User: The target is a MmcQ/YjbR family DNA-binding protein from Demequina.

Target sequence: MDAQLPAVDAWIADALAALPGAVTVPYPDWGSQTFQVGGKHFGRLGTAPGGERIVTLKGDPDVNSSLVQRYAAVTPGYYANKRLWISIAIDEASVPRELVLEALESAYAIVRASLPKRVQAELE

Starting binder: LSPRLRRIVRRAVREIARETGLDEEAMLQFYEGMGDDAEEEEDVRDFIEEVDALMRRAAREKRRREQ

Folding the sequences together gives this model.
């Protein structure tokens, strides 16, 4: 049933559209919208074990640790490597959109940099 | 993922897909995508356990809706 697949919020979708080669690939069976570049995942929108909506993003381990300490709404990533990924509960009032968007752009940059140079050159 | 760690993931996915009836190929893509930077076997097993729980929950909810 498509009712379980979360729609990507317009402000997130707009940010994704500005990232060269970024695409959203849905997994309806478990309600995940994955964000990918060059076939590699850099983030996703889904649901935490407790039911809250989360955006899970790849990040620098030191930056990740700092964000987890600073924001109650930020945790080590669910369903992912706890050192390299964070989850942000995006419906919490304490979460600035700028935090999510900066983390999204950083996640994209990290994963894009891991792609073969030929592939990166094609993304411009 | 190293070849060894990829085999661990593939085995887990095959077992869970059989048990849940969810799409094996989609599941493999999802598991590998979130775990592709794991370098230690313990890290791979940790995220597998969490994703398995997600898949089992999804299967139970799908069965409830179809009843």
């Amino acid at each position: 049933m498509d009712a379980q697949l979360p729609a990507v919020d317009a402000w997130i979708a707009d940010a994704l559209a500005a990232l060269p080669g970024a695409v959203t690939v849905p997994y309806p069976d478990w309600g995940s919208q994955t964000f990918q570049v060059g076939g590699k995942h850099f983030g996703r929108l889904g649901t935490a074990p407790g039911g809250e909506r989360i955006v899970t993003l790849k990040g620098d381990p030191d930056v990740n640790s700092s964000l987890v300490q600073r924001y109650a709404a930020v945790t080590p990533g669910y369903y992912a490597n706890k050192r390299l990924w964070i989850s942000i509960a995006i419906d919490e009032a304490s979460v600035p959109r700028e935090l999510v968007l900066e983390a999204l752009e950083s996640a994209y940059a990290i994963v894009r940099a891991s792609l073969p140079k030929r592939v990166q050159a094609e993304l411009e | 993922l190293s070849p060894r760690l990829r085999r661990i993931v593939r085995r887990a996915v095959r077992e869970i897909a059989r048990e849940t009836g969810l799409d094996e190929e989609a599941m493999l893509q999802f598991y590998e995508g979130m775990g592709d930077d794991a370098e230690e076997e313990e890290d791979v097993r940790d995220f597998i356990e969490e994703v398995d729980a997600l898949m089992r929950r999804a299967a139970r909810e799908k069965r409830r809706r179809e009843q």

All structures and changes in binding here are predictions, not measurements. What does the binder mutation M27L do?

Expert: M27L is predicted to strengthen binding and is carried forward. At this position in helix 2, both methionine and leucine rest against the target's W30. The contacts don't explain the gain, though the less flexible leucine may settle against the ring more readily.

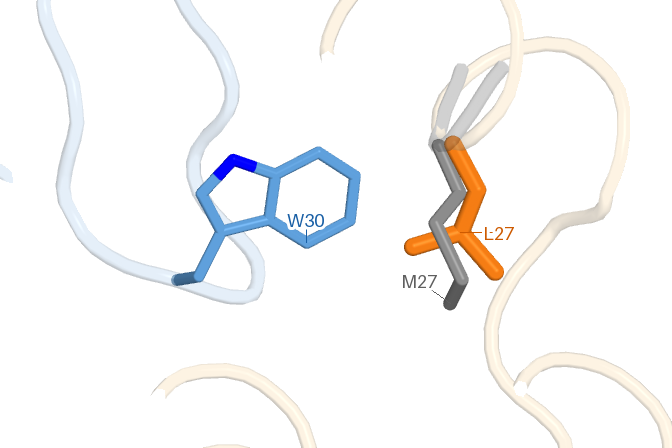
M27L beside target W30, with the old side chain in gray, the new one in orange and the target in blue. These views use one predicted model apiece and draw its polar contacts as dashes; a bond that most other predictions lack is treated as absent in the text.

User: What about Q29A, in the same helix?

Expert: Predicted binding is about the same, so the mutation is not kept. Glutamine lies against the target's Y27 and hydrogen bonds to it, while alanine only grazes Y27 and H41. That hydrogen bond seems to add little, perhaps because water is an equally good partner.

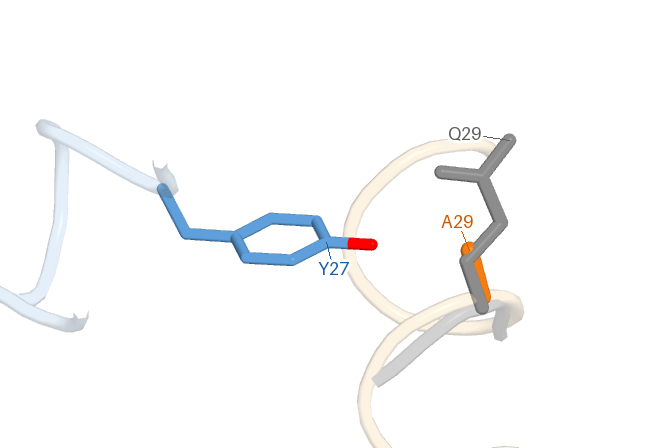
Q29A beside target Y27.

User: And L22F, in the loop before helix 2?

Expert: It ranks higher and joins M27L in the best design so far. Like leucine, phenylalanine contacts the target's D29 and W30. Its broad aromatic face plausibly covers the tryptophan better.

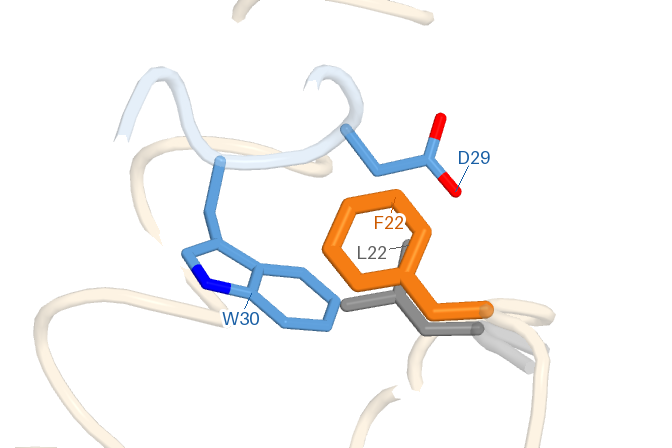
L22F with target D29 and W30.

User: What happens with F30D and R65K together?

Expert: The pair is predicted to weaken binding greatly and is dropped. Binder F30, in helix 2, nestles among the target's Y27, W30, S32, T34 and R44. The mutant docks differently, with the aspartate forming a salt bridge to target K58, hydrogen bonding to N81 and W85, and touching L84. In helix 3, R65 only brushes the target's N-terminal end, and lysine finds no lasting partner. Losing the ring is the likelier cause, though this round doesn't separate the mutations.

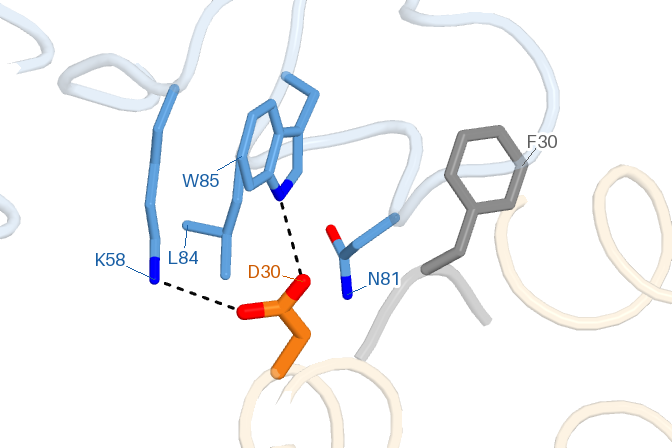
F30D with target K58, N81, L84 and W85, the old binder overlaid on the new pose.

User: Suppose Q29A is combined with A38I?

Expert: This comes out ahead in the prediction, and both mutations are kept. Binder A29 again gives up the hydrogen bond to target Y27. In the loop after helix 2, A38 has no stable contact, whereas isoleucine reaches target N81. Binder D37 also gains hydrogen bonds to N81, and binder M34 meets target H41. Since Q29A alone made little difference earlier, A38I probably supplies the gain, perhaps by steadying the loop.

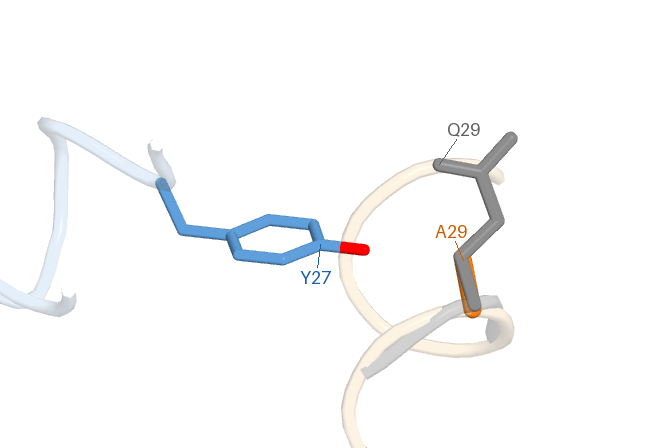
Q29A next to target Y27.

User: How do F22N and L27Y fare?

Expert: That design is predicted to bind far more weakly. Asparagine loses the phenylalanine's hold on target D29 and W30 and merely skims M1. Tyrosine lies against D29 and W30 and hydrogen bonds to the D29 backbone. The binder shifts, its A26 leaves target Y27, and its D23 approaches the like-charged target D29. Either mutation could be responsible, and neither is kept.

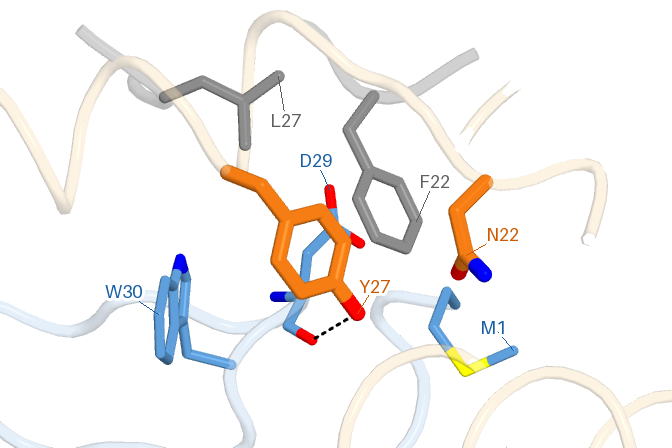
L27Y and F22N with target M1, D29 and W30.

User: What does L54M do in helix 3?

Expert: It is predicted to be harmless, but brings no gain, so L54 stays. Both side chains contact the target's W30 and Y79, suggesting that flexible methionine can fill much the same space.

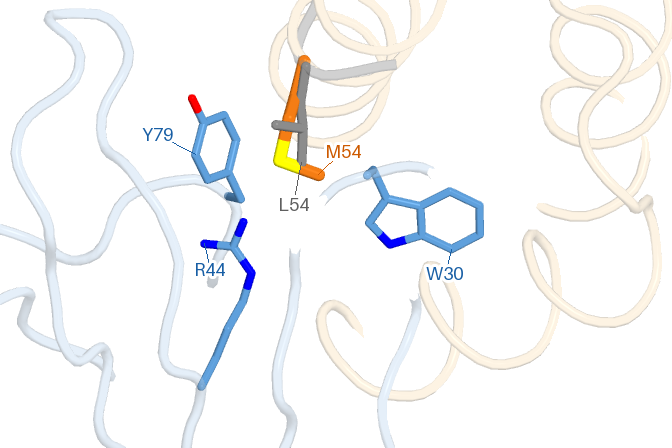
L54M with target W30, R44 and Y79.

User: And L54I?

Expert: L54I ranks far lower than the best design so far. Isoleucine keeps target Y79 but loses W30. Binder R57 gains a hydrogen bond to the backbone of target P49, while binder D37 and I38 lose contacts with target N81. Unlike leucine and methionine, isoleucine branches right next to the backbone, which may change how the whole binder sits.

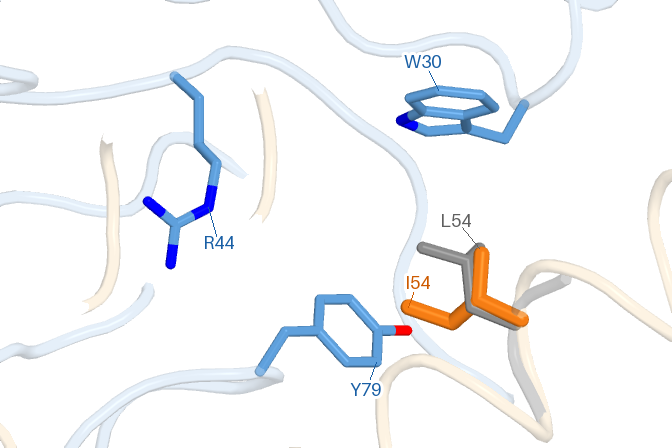
L54I with target W30, R44 and Y79.

User: What about two loop mutations, F22M and D36E?

Expert: Together they are predicted to be very harmful. Binder position 22 loses its contact with target D29 and W30, and position 36 loses its salt bridge to target K40. Neither new side chain finds a steady partner, and the binder shifts, bringing helix 3 against target T47 and P49. Both swaps look conservative, but their separate effects are unknown.

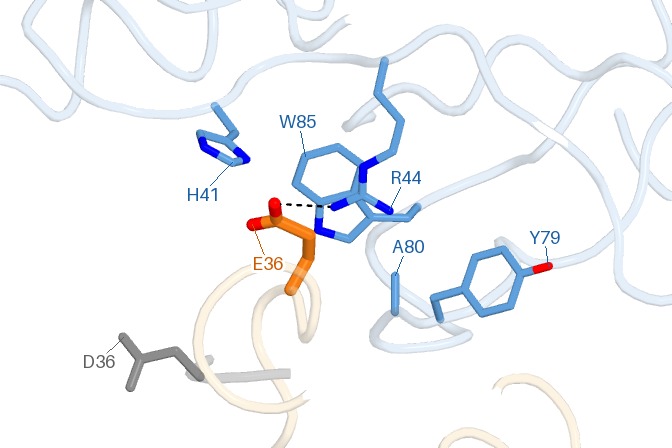
D36E with target H41, R44, Y79, A80 and W85, the old binder overlaid on the new pose.

User: How does F22H do?

Expert: It comes out far behind in the prediction. Histidine still touches target D29 but no longer W30. The binder moves, its A26 parting from target Y27 and its E39 picking up target N81 and R83. A ring alone is apparently not enough, and this position seems to need a more hydrophobic surface against the tryptophan.

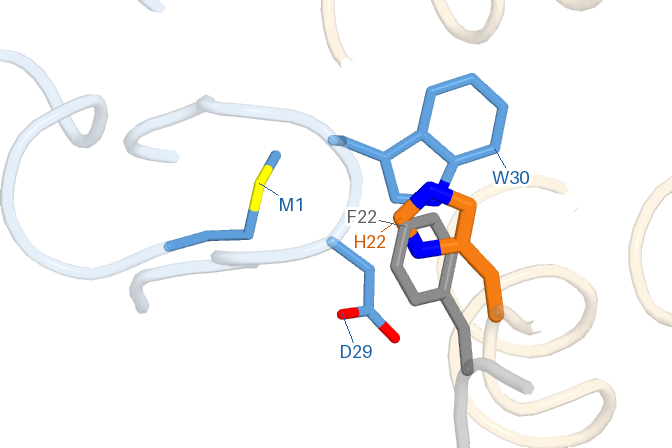
F22H with target M1, D29 and W30.

User: What does L27I change?

Expert: Predicted binding is essentially unchanged, and L27 stays. Isoleucine leans on target W30 as leucine does, so either branched shape appears to fit here. Binder R57 loses a hydrogen bond to target Y79 at no evident cost.

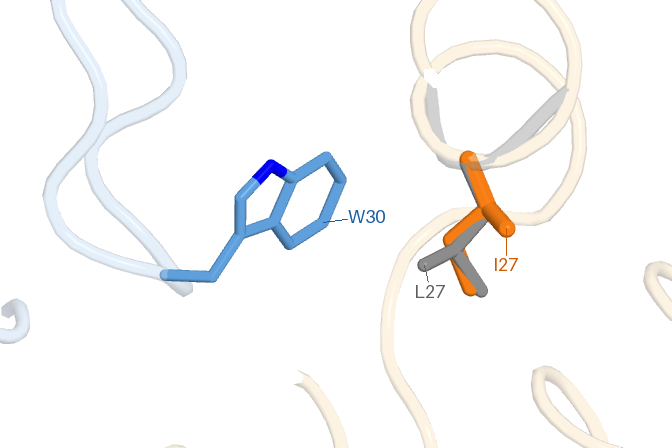
L27I beside target W30.

User: And R65H, near the binder's C-terminus?

Expert: It ranks about level and is not adopted. Arginine rests on target Q4, while histidine only brushes D2. This edge of the interface probably contributes little.

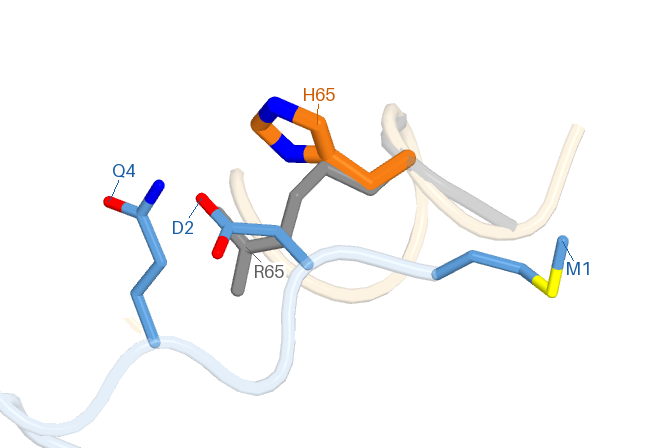
R65H with target M1, D2 and Q4.

User: What happens with D37N, in the loop between helices 2 and 3?

Expert: D37N is predicted to weaken binding sharply. The aspartate forms a salt bridge with target K58, hydrogen bonds to N81 and W85, and sits against L84. The mutant cannot be placed reliably on the target, so its contacts are unknown. Asparagine is nearly the same size but is neutral and replaces an acceptor oxygen with a donor group, which suggests that the carboxylate anchors this loop.

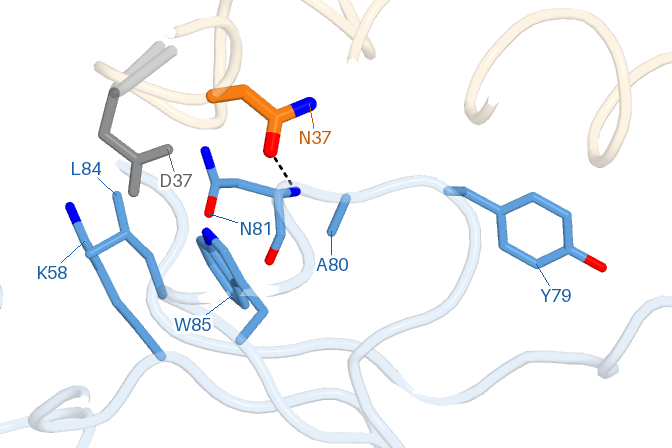
D37N with target K58, Y79, A80, N81, L84 and W85.

User: What if L54M is paired with A58L?

Expert: The pair is predicted to bind more weakly. In helix 3, the new L58 touches target W30 as alanine did, but M54 now keeps only Y79. Binder F30 also loses target S32, and binder R57 its hydrogen bond to Y79. Because L54M alone is tolerated, the added bulk at 58 is the likely problem, either by itself or by crowding the methionine.

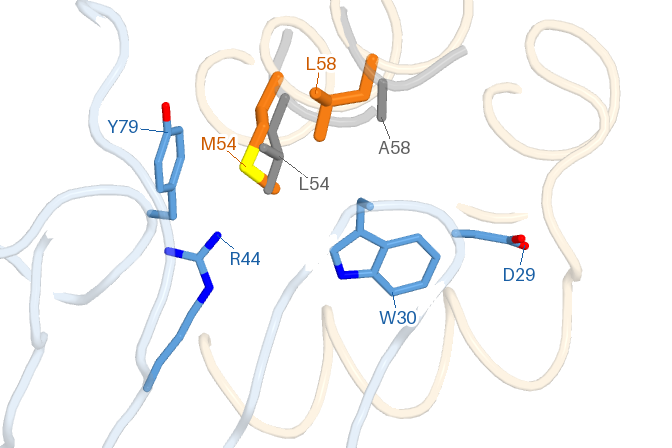
L54M and A58L with target D29, W30, R44 and Y79.

User: How about F47I, also in helix 3?

Expert: F47I ranks lower. Phenylalanine lies against target Y79 and A80, whereas isoleucine meets A80 and N81. Binder D37 loses its hydrogen bonds to N81, and binder M34 leaves target H41. The ring may both cover the tyrosine and help keep the neighboring polar contacts aligned.

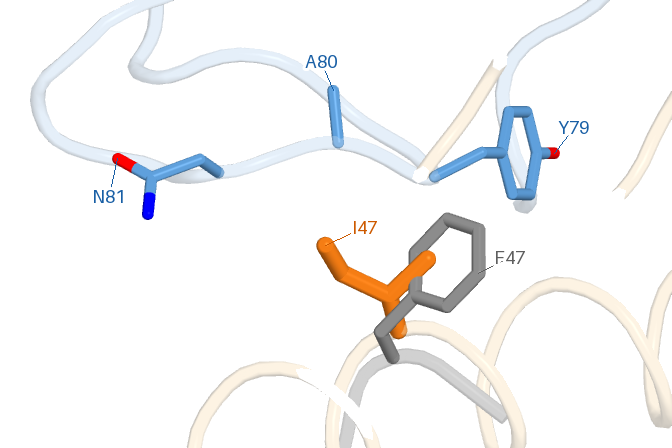
F47I with target Y79, A80 and N81.

User: And F30I?

Expert: This mutation is predicted to be harmful. Isoleucine retains target Y27 and W30 but does not reach S32, T34 or R44. Binder A26, M34 and L54 lose contacts too. Being hydrophobic seems insufficient here, probably because it takes a long, flat side chain to span this patch.

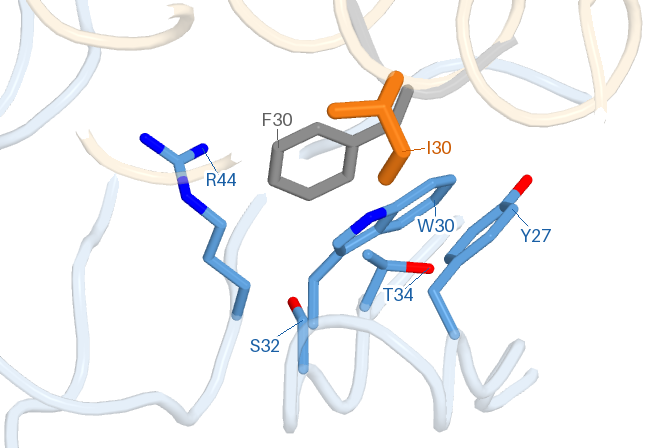
F30I with target Y27, W30, S32, T34 and R44.

User: What does M34W do, one turn along helix 2?

Expert: The prediction puts it far behind the best design so far. Methionine contacts target H41 and R44, and tryptophan keeps those while adding G43, A80 and W85. The contacts alone don't explain the drop. The rigid ring may be too large for the space, since touching more residues need not mean fitting better.

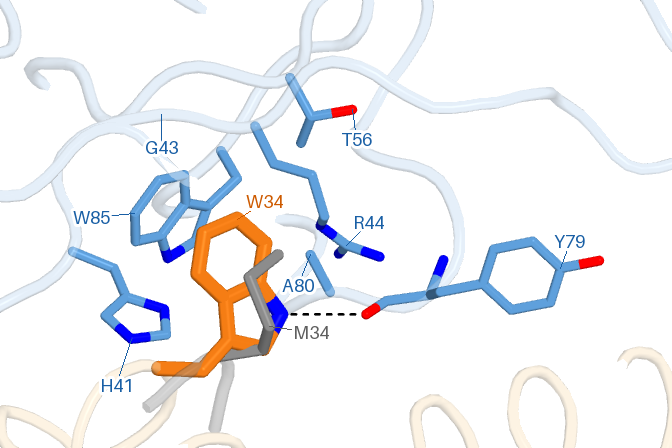
M34W with target H41, G43, R44, T56, Y79, A80 and W85.

User: And M55I, in helix 3?

Expert: It is predicted to be neutral, so M55 remains. Either side chain rests on target W30. Binder L54 loses its own contact with W30 without an evident penalty, so that loss alone is unlikely to explain the L54I result.

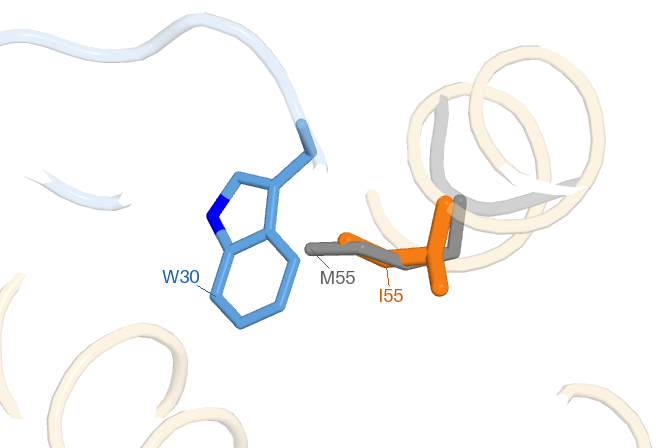
M55I beside target W30.

User: Which design is best overall, and what does this target want from a binder?

Expert: The best design carries L22F, M27L, Q29A and A38I. It is predicted to bind much more tightly than the starting binder, and its interface is modelled with confidence.

Final binder: LSPRLRRIVRRAVREIARETGFDEEALLAFYEGMGDDIEEEEDVRDFIEEVDALMRRAAREKRRREQ

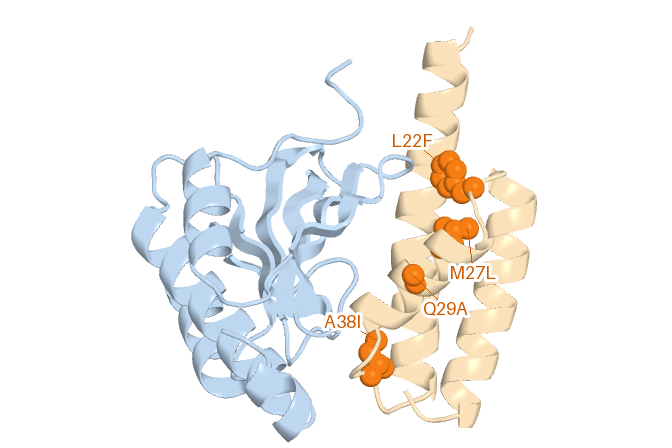
The final complex, with the target in pale blue, the binder in pale orange and the side chains that differ from the start as orange spheres.

The predictions favor a close-fitting hydrophobic surface around the target's W30, Y27 and Y79. On the binder, that means phenylalanine at 22 against W30, at 30 across the patch from Y27 to R44, and at 47 against Y79 and A80. Medium-sized nonpolar side chains fill in around them: leucine or isoleucine at 27, methionine at 34, leucine or methionine at 54, and methionine or isoleucine at 55. Position 58 is probably best kept small.

They also favor a charged anchor, with binder D37 engaging target K58, N81 and W85, probably helped by isoleucine at 38. The best design retains salt bridges from binder D36, E50 and K62 to target K40, K82 and D29, respectively, though no round isolates their value. Binder positions 29 and 65 appear more forgiving.

The predictions argue against removing the charge at 37, putting a polar residue at 22, giving up the ring at 30 or 47, or placing tryptophan at 34 or isoleucine at 54.